The target was large ribosomal subunit protein eL31 from Nitrososphaerota.

Target sequence: MSEVVLERIYTVPLGDAYEASRKRRAKKAINLLREFAQRHMKAEDVRISEGVNQLIWSRGAEKPPKKITVLMRKDKDGIVRVMLPGEVEREEKER

Starting minibinder sequence: SPERASWERQIEYRQASIQQLKNMMDDDFDNYMDYLDEVRRKGRERAGGIREAIRKKESYRRKKREHLERIAELQQEIFEYRELLQ

Computed backbone of the complex, before any changes:
């Protein structure tokens, strides 16, 4: 992973995902999160961690969380990675 | 100093983890309340019967306990980092 040049923590509202049809809500939530990251971290390339994806889908397509607290890291190549805070804690402990 | 900056980041990460656990507890509560509303509307038999009711209640209570235990662990870790900053 390239050198990290920006790191922010956000609690991202995902409730607007419930405006989508029931079967598409979790996918909409992922898209809302990606769009939020693009806008707030000024990046086109956003990579959602497996942990974040699993959390949003954990109750099926119809019941995504209405908000999520994530850490976003932008590297010098302009790629933003969106992670759960617990994933970052584990990375730091294993170093 | 680099060490103090590192300790401050560790506190910030743990505060974020506590907030996410609280978000998950809010979601778990809402989902359990939705199930109870379903039982009220359809009756317990059409909502899966007594075994489903027990399973849902036990699942909710287990998740709540696990999240609270993790929050307490994180709060202790934050306290330890704050001791280093003193």
């Amino acid at each position: 992973m390239s050198e990290v040049v920006l790191e922010r923590i956000y609690t991202v509202p995902l409730g607007d995902a419930y405006e989508a049809s029931r079967k598409r809500r979790a996918k909409k939530a992922i898209n809302l999160l990606r769009e939020f990251a693009q806008r707030h971290m000024k990046a086109e390339d956003v990579r959602i961690s497996e942990g974040v994806n699993q959390l949003i889908w954990s109750r099926g397509a119809e019941k995504p969380p209405k908000k999520i607290t994530v850490l976003m890291r932008k590297d010098k190549d302009g790629i933003v990675r969106v992670m759960l805070p617990g994933e970052v804690e584990r990375e730091e402990k294993e170093r | 100093s680099p060490e103090r900056a590192s300790w401050e980041r560790q506190i910030e990460y743990r505060q974020a983890s506590i907030q996410q656990l609280k978000n998950m507890m809010d979601d778990d509560f809402d989902n359990y309340m939705d199930y109870l509303d379903e039982v009220r509307r359809k009756g317990r038999e059409r909502a899966g019967g007594i075994r489903e009711a027990i399973r849902k209640k036990e699942s909710y209570r287990r998740k709540k306990r696990e999240h609270l235990e993790r929050i307490a662990e994180l709060q202790q870790e934050i306290f330890e980092y704050r001791e280093l900053l003193q």

All structures and binding effects described here were predicted by a model, and none was measured in an experiment.

The first round made the replacements E12->K + R46->A in the binder, and the variant ranked about level with the starting design. E12, on the binder's first helix, had rested against target I9, which the lysine only grazed. Position 46, in a loop, had no lasting contact with the target either way. Binder M24 also lost its packing on target L55, and binder E77 its salt bridge to target K93, at no apparent net cost. The starting design remained the current lead.

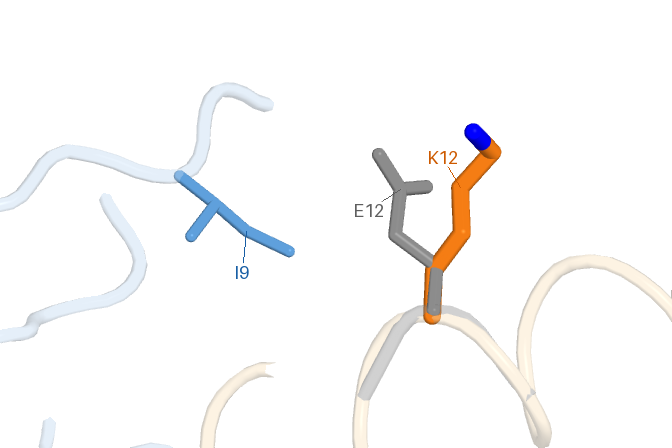
E12->K beside target I9, with the old side chain in gray, the new one in orange and the target residue in blue. In every panel, a dashed line is a polar contact in that particular model; some don't hold up in repeat predictions, and the text doesn't count them.

Round two tried A16->K, which was expected to be a much weaker binder. The alanine, on the first helix, had tucked its methyl group against target I9 and P85. With lysine there, the binder could not be placed on the target with confidence. A long, charged side chain probably had no room in such a close, nonpolar spot.

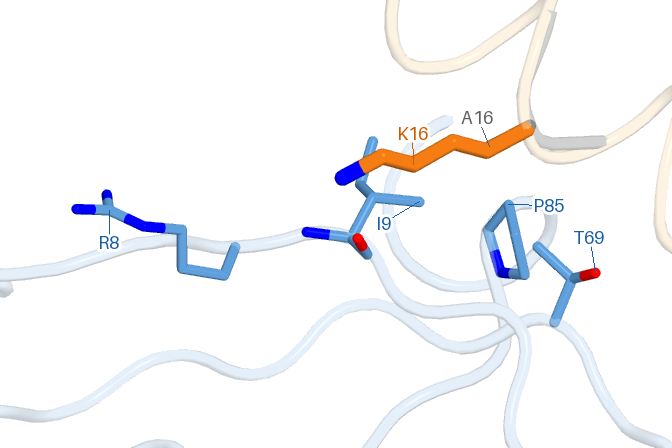
A16->K, laid onto the earlier design's pose, with target R8, I9, T69 and P85.

Next came Q10->N, and the ranking hardly moved. Glutamine at this first-helix position only brushed target E92, as did the shorter asparagine, so there was little to gain or lose locally. Farther along the helix, binder M24 slipped off target L55. The replacement was not kept.

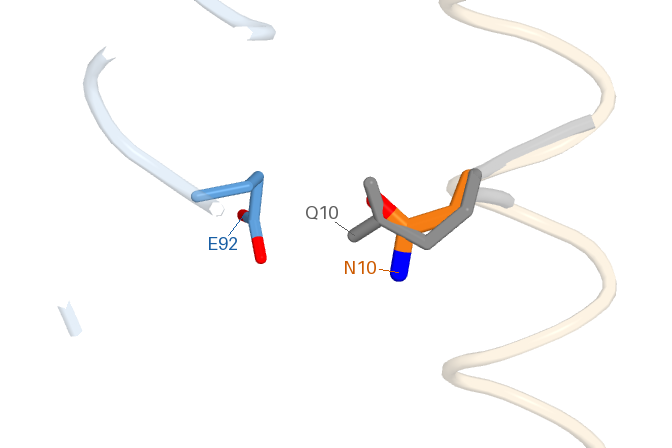
Q10->N near target E92.

In round four, Y13->K + M24->E ranked lower than the current lead. Binder Y13 had hydrogen-bonded to target E7 while lying against E7, L71 and V88, and binder M24 had leaned on target L55. The variant had no reliable predicted pose. Both replacements put a charge where the first helix had met nonpolar side chains, a plausible source of the loss, though the blame could not be divided between them.

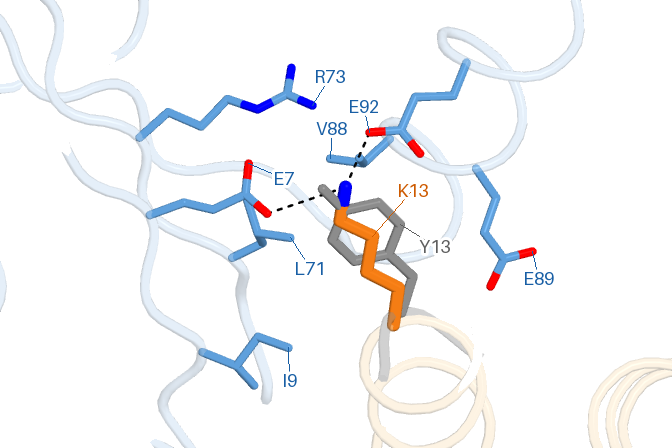
Y13->K among target residues including E7, L71, R73 and V88.

Round five paired Y13->D + D27->E, and the design ranked far lower. Binder D27 had sat against target P65, but the new complex was too uncertain to show what glutamate did there. Aspartate at 13 was the more drastic change chemically: it removed the aromatic ring and would have brought a negative charge near target E7. That made it the likelier culprit, although neither replacement was tested alone.

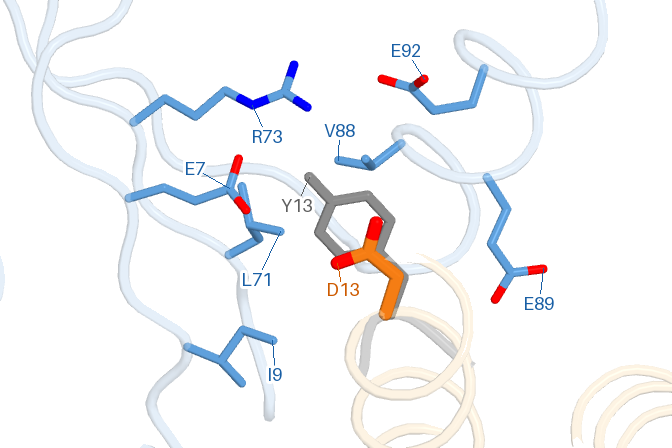
Y13->D, superimposed on the earlier design's pose, with target residues including E7, L71, V88 and E92.

With M24->L in round six, predicted binding was essentially unchanged. Leucine lay against target L55 as methionine had, suggesting that either nonpolar side chain could serve. Elsewhere, binder N31 drew away from target R59, and the salt bridge between binder E77 and target K93 disappeared. The current lead kept its methionine.

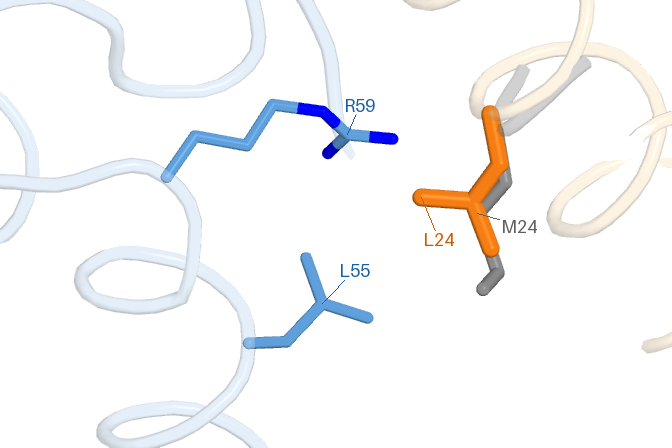
M24->L with target L55 and R59.

The seventh round, R14->N + Q19->R, also ranked about the same as the current lead. On the first helix, R14 had lain against target E89 while sitting close to the like charge of target K93, and Q19 had rested on target T69. The new asparagine only skimmed E89, and the new arginine made glancing contact with target I9, T11 and T69. Binder S17 also lost its hydrogen bond to E89. Relief of the repulsion may have offset these losses, but the pair was not carried forward.

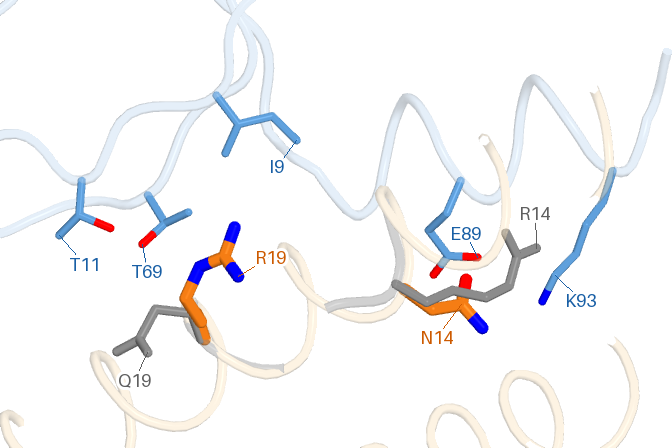
R14->N + Q19->R with target I9, T11, T69, E89 and K93.

Round eight introduced D26->E, and this variant was expected to be a stronger binder. Aspartate at this point on the first helix had scarcely reached target K67, whereas glutamate formed a salt bridge with it. The charge was the same, so the extra methylene group probably supplied the reach needed to use it. Although binder M24 lost contact with target L55, the variant became the current lead.

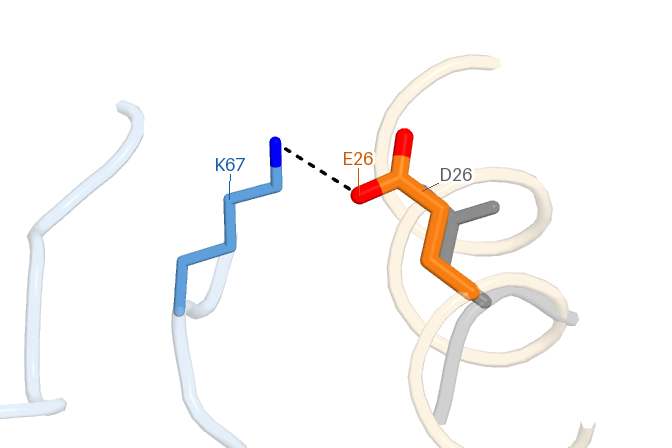
D26->E beside target K67.

A16->Y + S17->K, in round nine, ranked far below the new lead. Binder A16 had fitted against target I9 and P85, and its neighbor S17 had hydrogen-bonded to target E89 and the backbone of G86. No trustworthy arrangement of the complex emerged after the change. The small side chains likely let the helix lie close to the target, which tyrosine and lysine together would have obstructed.

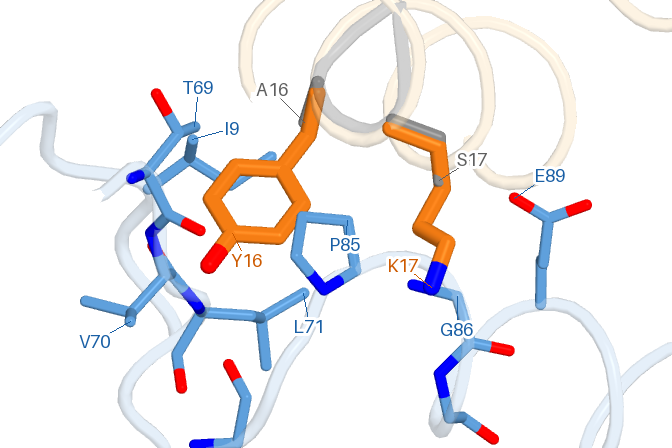
A16->Y + S17->K, laid onto the earlier design's pose, with target residues including I9, P85, G86 and E89.

Round ten combined Q20->Y + E77->W, giving what was expected to be a much weaker binder. Q20, on the first helix, had touched target I68 and hydrogen-bonded to the backbone of target T69. Tyrosine instead settled against target L55 and L84, and binder M24 regained its contact with L55. On the second helix, E77 had been near the like charge of target E89, while tryptophan found no consistent partner. Losing the backbone hydrogen bond may have cost more than the new packing repaid, though the two replacements were not separated.

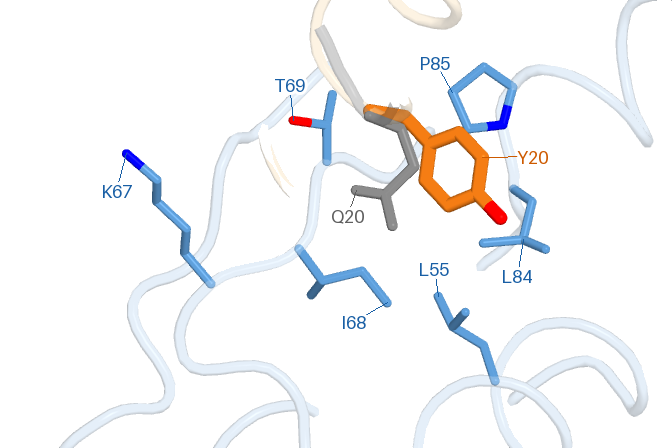
Q20->Y with target residues including L55, I68, T69 and L84.

In round eleven, Q10->V + F79->D ranked higher and became the current lead. Valine only brushed target E92, just as glutamine had, and position 79 on the second helix had no stable contact with the target before or after. A hydrogen bond that binder Y13 had made to target R73 in the previous lead was lost. The contacts did not explain the gain, and neither replacement could be credited individually.

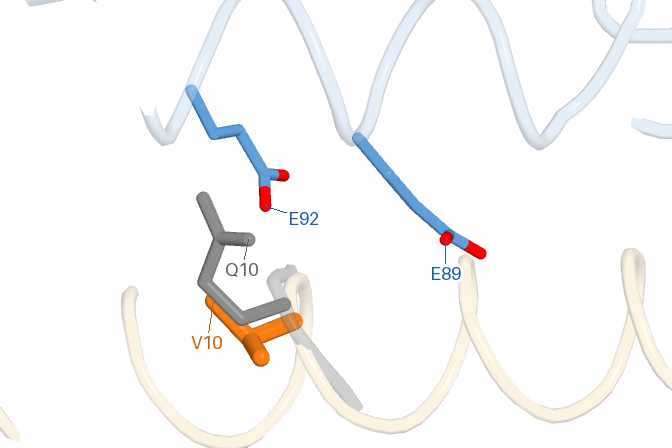
Q10->V near target E89 and E92.

The twelfth round tested N23->D alone, and it ranked far lower. Asparagine, on the first helix, had lain against target K67 and hydrogen-bonded to target T69. Aspartate kept those contacts and added a hydrogen bond to the T69 backbone, while binder D27 lost one to the backbone of target K66. So modest a rearrangement did not readily account for the drop. One possibility was that a charged group paid a higher price than a neutral amide for shedding water at this site.

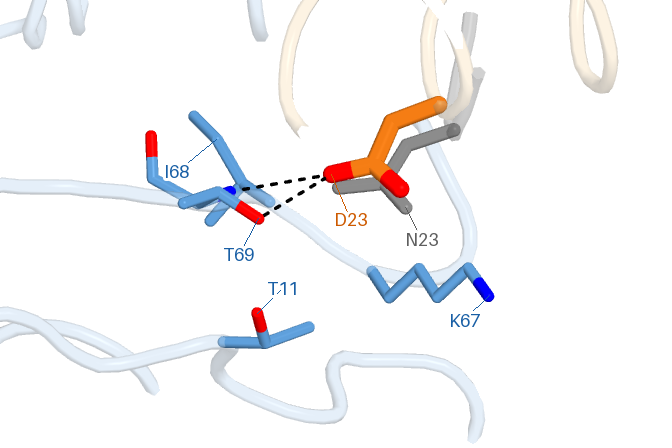
N23->D with target T11, K67, I68 and T69.

N31->D followed in round thirteen and left the ranking about where it was. The asparagine, on the first helix, had only lightly touched target R59 and K63, and aspartate formed salt bridges with both of these loop residues. Binder D27 came to rest on R59, and the binder's own K63 no longer sat near that arginine. However, binder D28 gave up its salt bridge to R59, so the change may largely have exchanged one partner for another. The current lead stayed as it was.

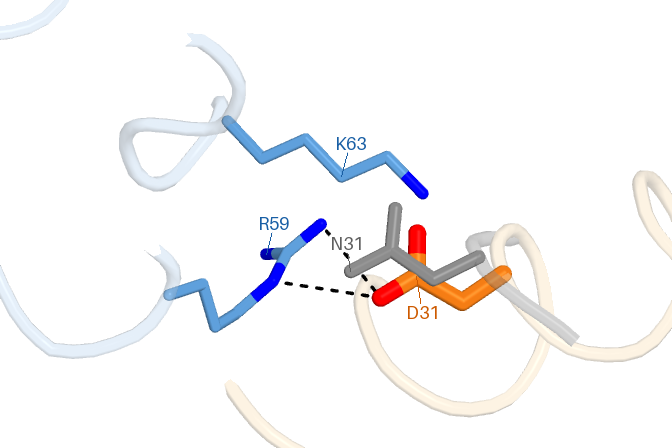
N31->D with target R59 and K63.

Round fourteen tried N23->Y, which was expected to bind much more weakly. Tyrosine lay against target T11 and K67 but lacked asparagine's hydrogen bond to target T69. Its neighbors suffered too: binder Q19 came off T69, binder E26 lost its salt bridge to K67, and binder D27 lost its hydrogen bond to the target K66 backbone. The ring appeared too bulky for this closely fitted polar stretch.

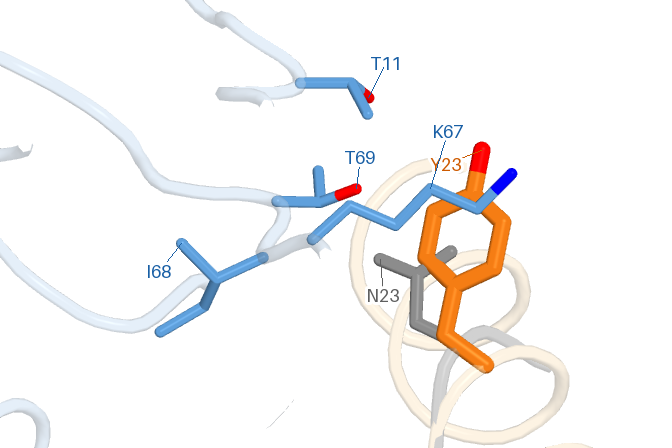
N23->Y alongside target T11, K67, I68 and T69.

For round fifteen the replacements were V10->R + N23->D, and the variant ranked far below the current lead. Arginine, like valine, hardly reached target E92. Aspartate retained the packing on target K67 and the hydrogen bond to target T69, and even formed a salt bridge with K67. Binder Q20 gained contact with target L55, while binder R14 moved away from target E89 and K93. Since N23->D had fared similarly alone, it was the probable cause, and a reminder that a new salt bridge need not improve a design.

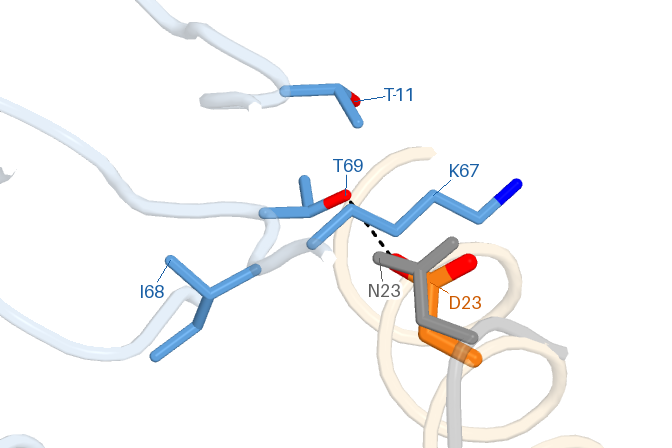
N23->D in the double variant, with target T11, K67, I68 and T69.

Round sixteen brought V10->Q + N31->D + R44->I, a combination expected to be a stronger binder. The restored glutamine still only grazed target E92, and loop position 44 had no persistent contact with the target in either form. D31 again formed salt bridges with target R59 and K63. This time binder D27 left target P65 and both leaned on R59 and formed a salt bridge with it. As before, binder D28 lost its bridge to R59, and binder K63 was no longer close to that like charge. Better charge pairing may have helped, but N31->D alone had made little difference, so the credit belonged to the combination. All three replacements entered the current lead.

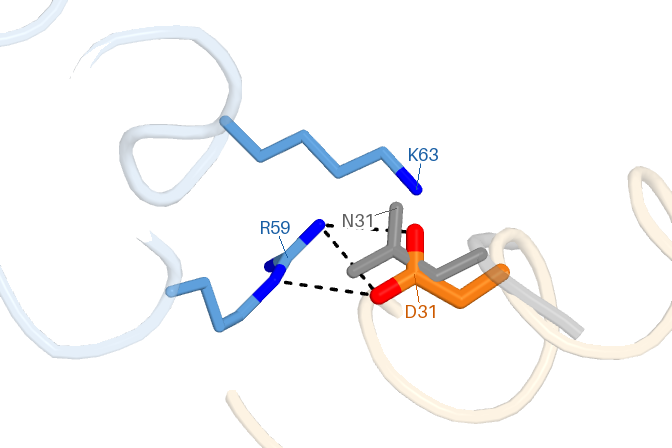
N31->D in the triple variant, with target R59 and K63.

In round seventeen, E12->I + Y13->R ranked on a par with that lead. Isoleucine removed a like-charge pairing with target E7 but kept little of glutamate's contact with target I9. Arginine preserved tyrosine's packing on target L71, V88 and E92 and formed salt bridges with E7 and E92, while coming near the positive charge of target R73. Binder D30 lost a salt bridge to target K66. Gains and losses seemed to cancel, with arginine's long chain and flat end perhaps standing in for the ring. Neither replacement was kept.

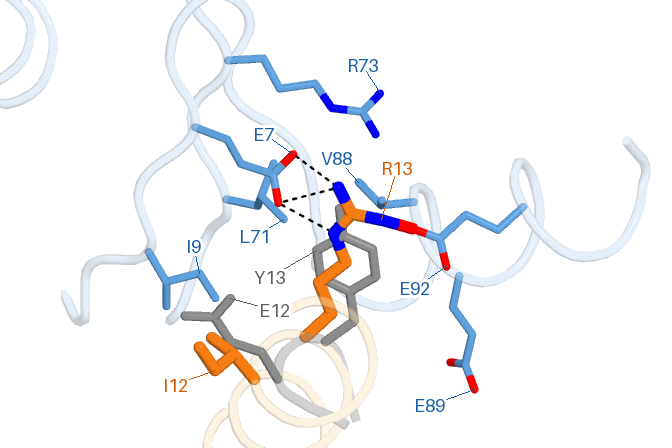
E12->I + Y13->R with target residues including E7, I9, L71, R73, V88 and E92.

Round eighteen tested A16->R + S17->M + D31->E, which ranked far lower. The binder's position became too uncertain to tell what replaced the fit of A16 against target I9 and P85, the hydrogen bonds of S17 to target G86 and E89, or the salt bridges of D31 to target R59 and K63. Crowding at binder position 16 would match the earlier results with lysine and tyrosine, though the other two replacements may have contributed.

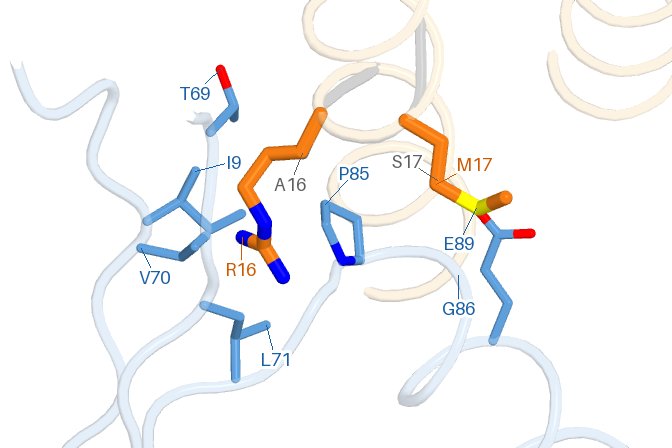
A16->R + S17->M, superimposed on the earlier design's pose, with target residues including I9, P85, G86 and E89.

The best design overall was the one from round sixteen. It ranked far higher than the start, had a confidently predicted interface, and carried D26->E + N31->D + R44->I + F79->D, with position 10 back at glutamine.

Final sequence: SPERASWERQIEYRQASIQQLKNMMEDDFDDYMDYLDEVRRKGIERAGGIREAIRKKESYRRKKREHLERIAELQQEIDEYRELLQ

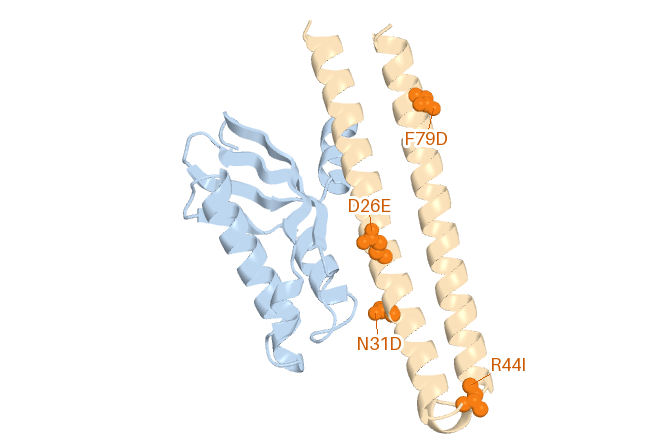
The whole final complex, with the target in pale blue, the binder in pale orange and the side chains that differ from the start as orange spheres.

Taken together, the predictions favored a binder whose first helix carried nearly the whole interface, supported by a salt bridge from R70 on the second helix to target E89. They favored small side chains at binder positions 16 and 17: alanine against target I9 and P85, and serine bonding to target G86 and E89. Every variant that enlarged position 16 ranked far lower, while 17 was never changed alone. Binder position 13 suited a large side chain able to cover target L71 and V88 and offer a polar group to E7. Tyrosine did this, as did arginine in one paired variant, whereas pairs containing lysine or aspartate there ranked lower.

Farther along the helix, the predictions favored the neutral amides Q20 and N23, hydrogen-bonded to target T69. Aspartate and tyrosine at 23 were choices to avoid, as was, less certainly, tyrosine at 20. Methionine and leucine served about equally at 24. Beyond that, the preferred surface was acidic, with binder E26 reaching target K67, D27 meeting target R59, D30 meeting target K66, and D31 meeting target R59 and K63. Of these, glutamate at 26 had the clearest support, having raised the ranking on its own.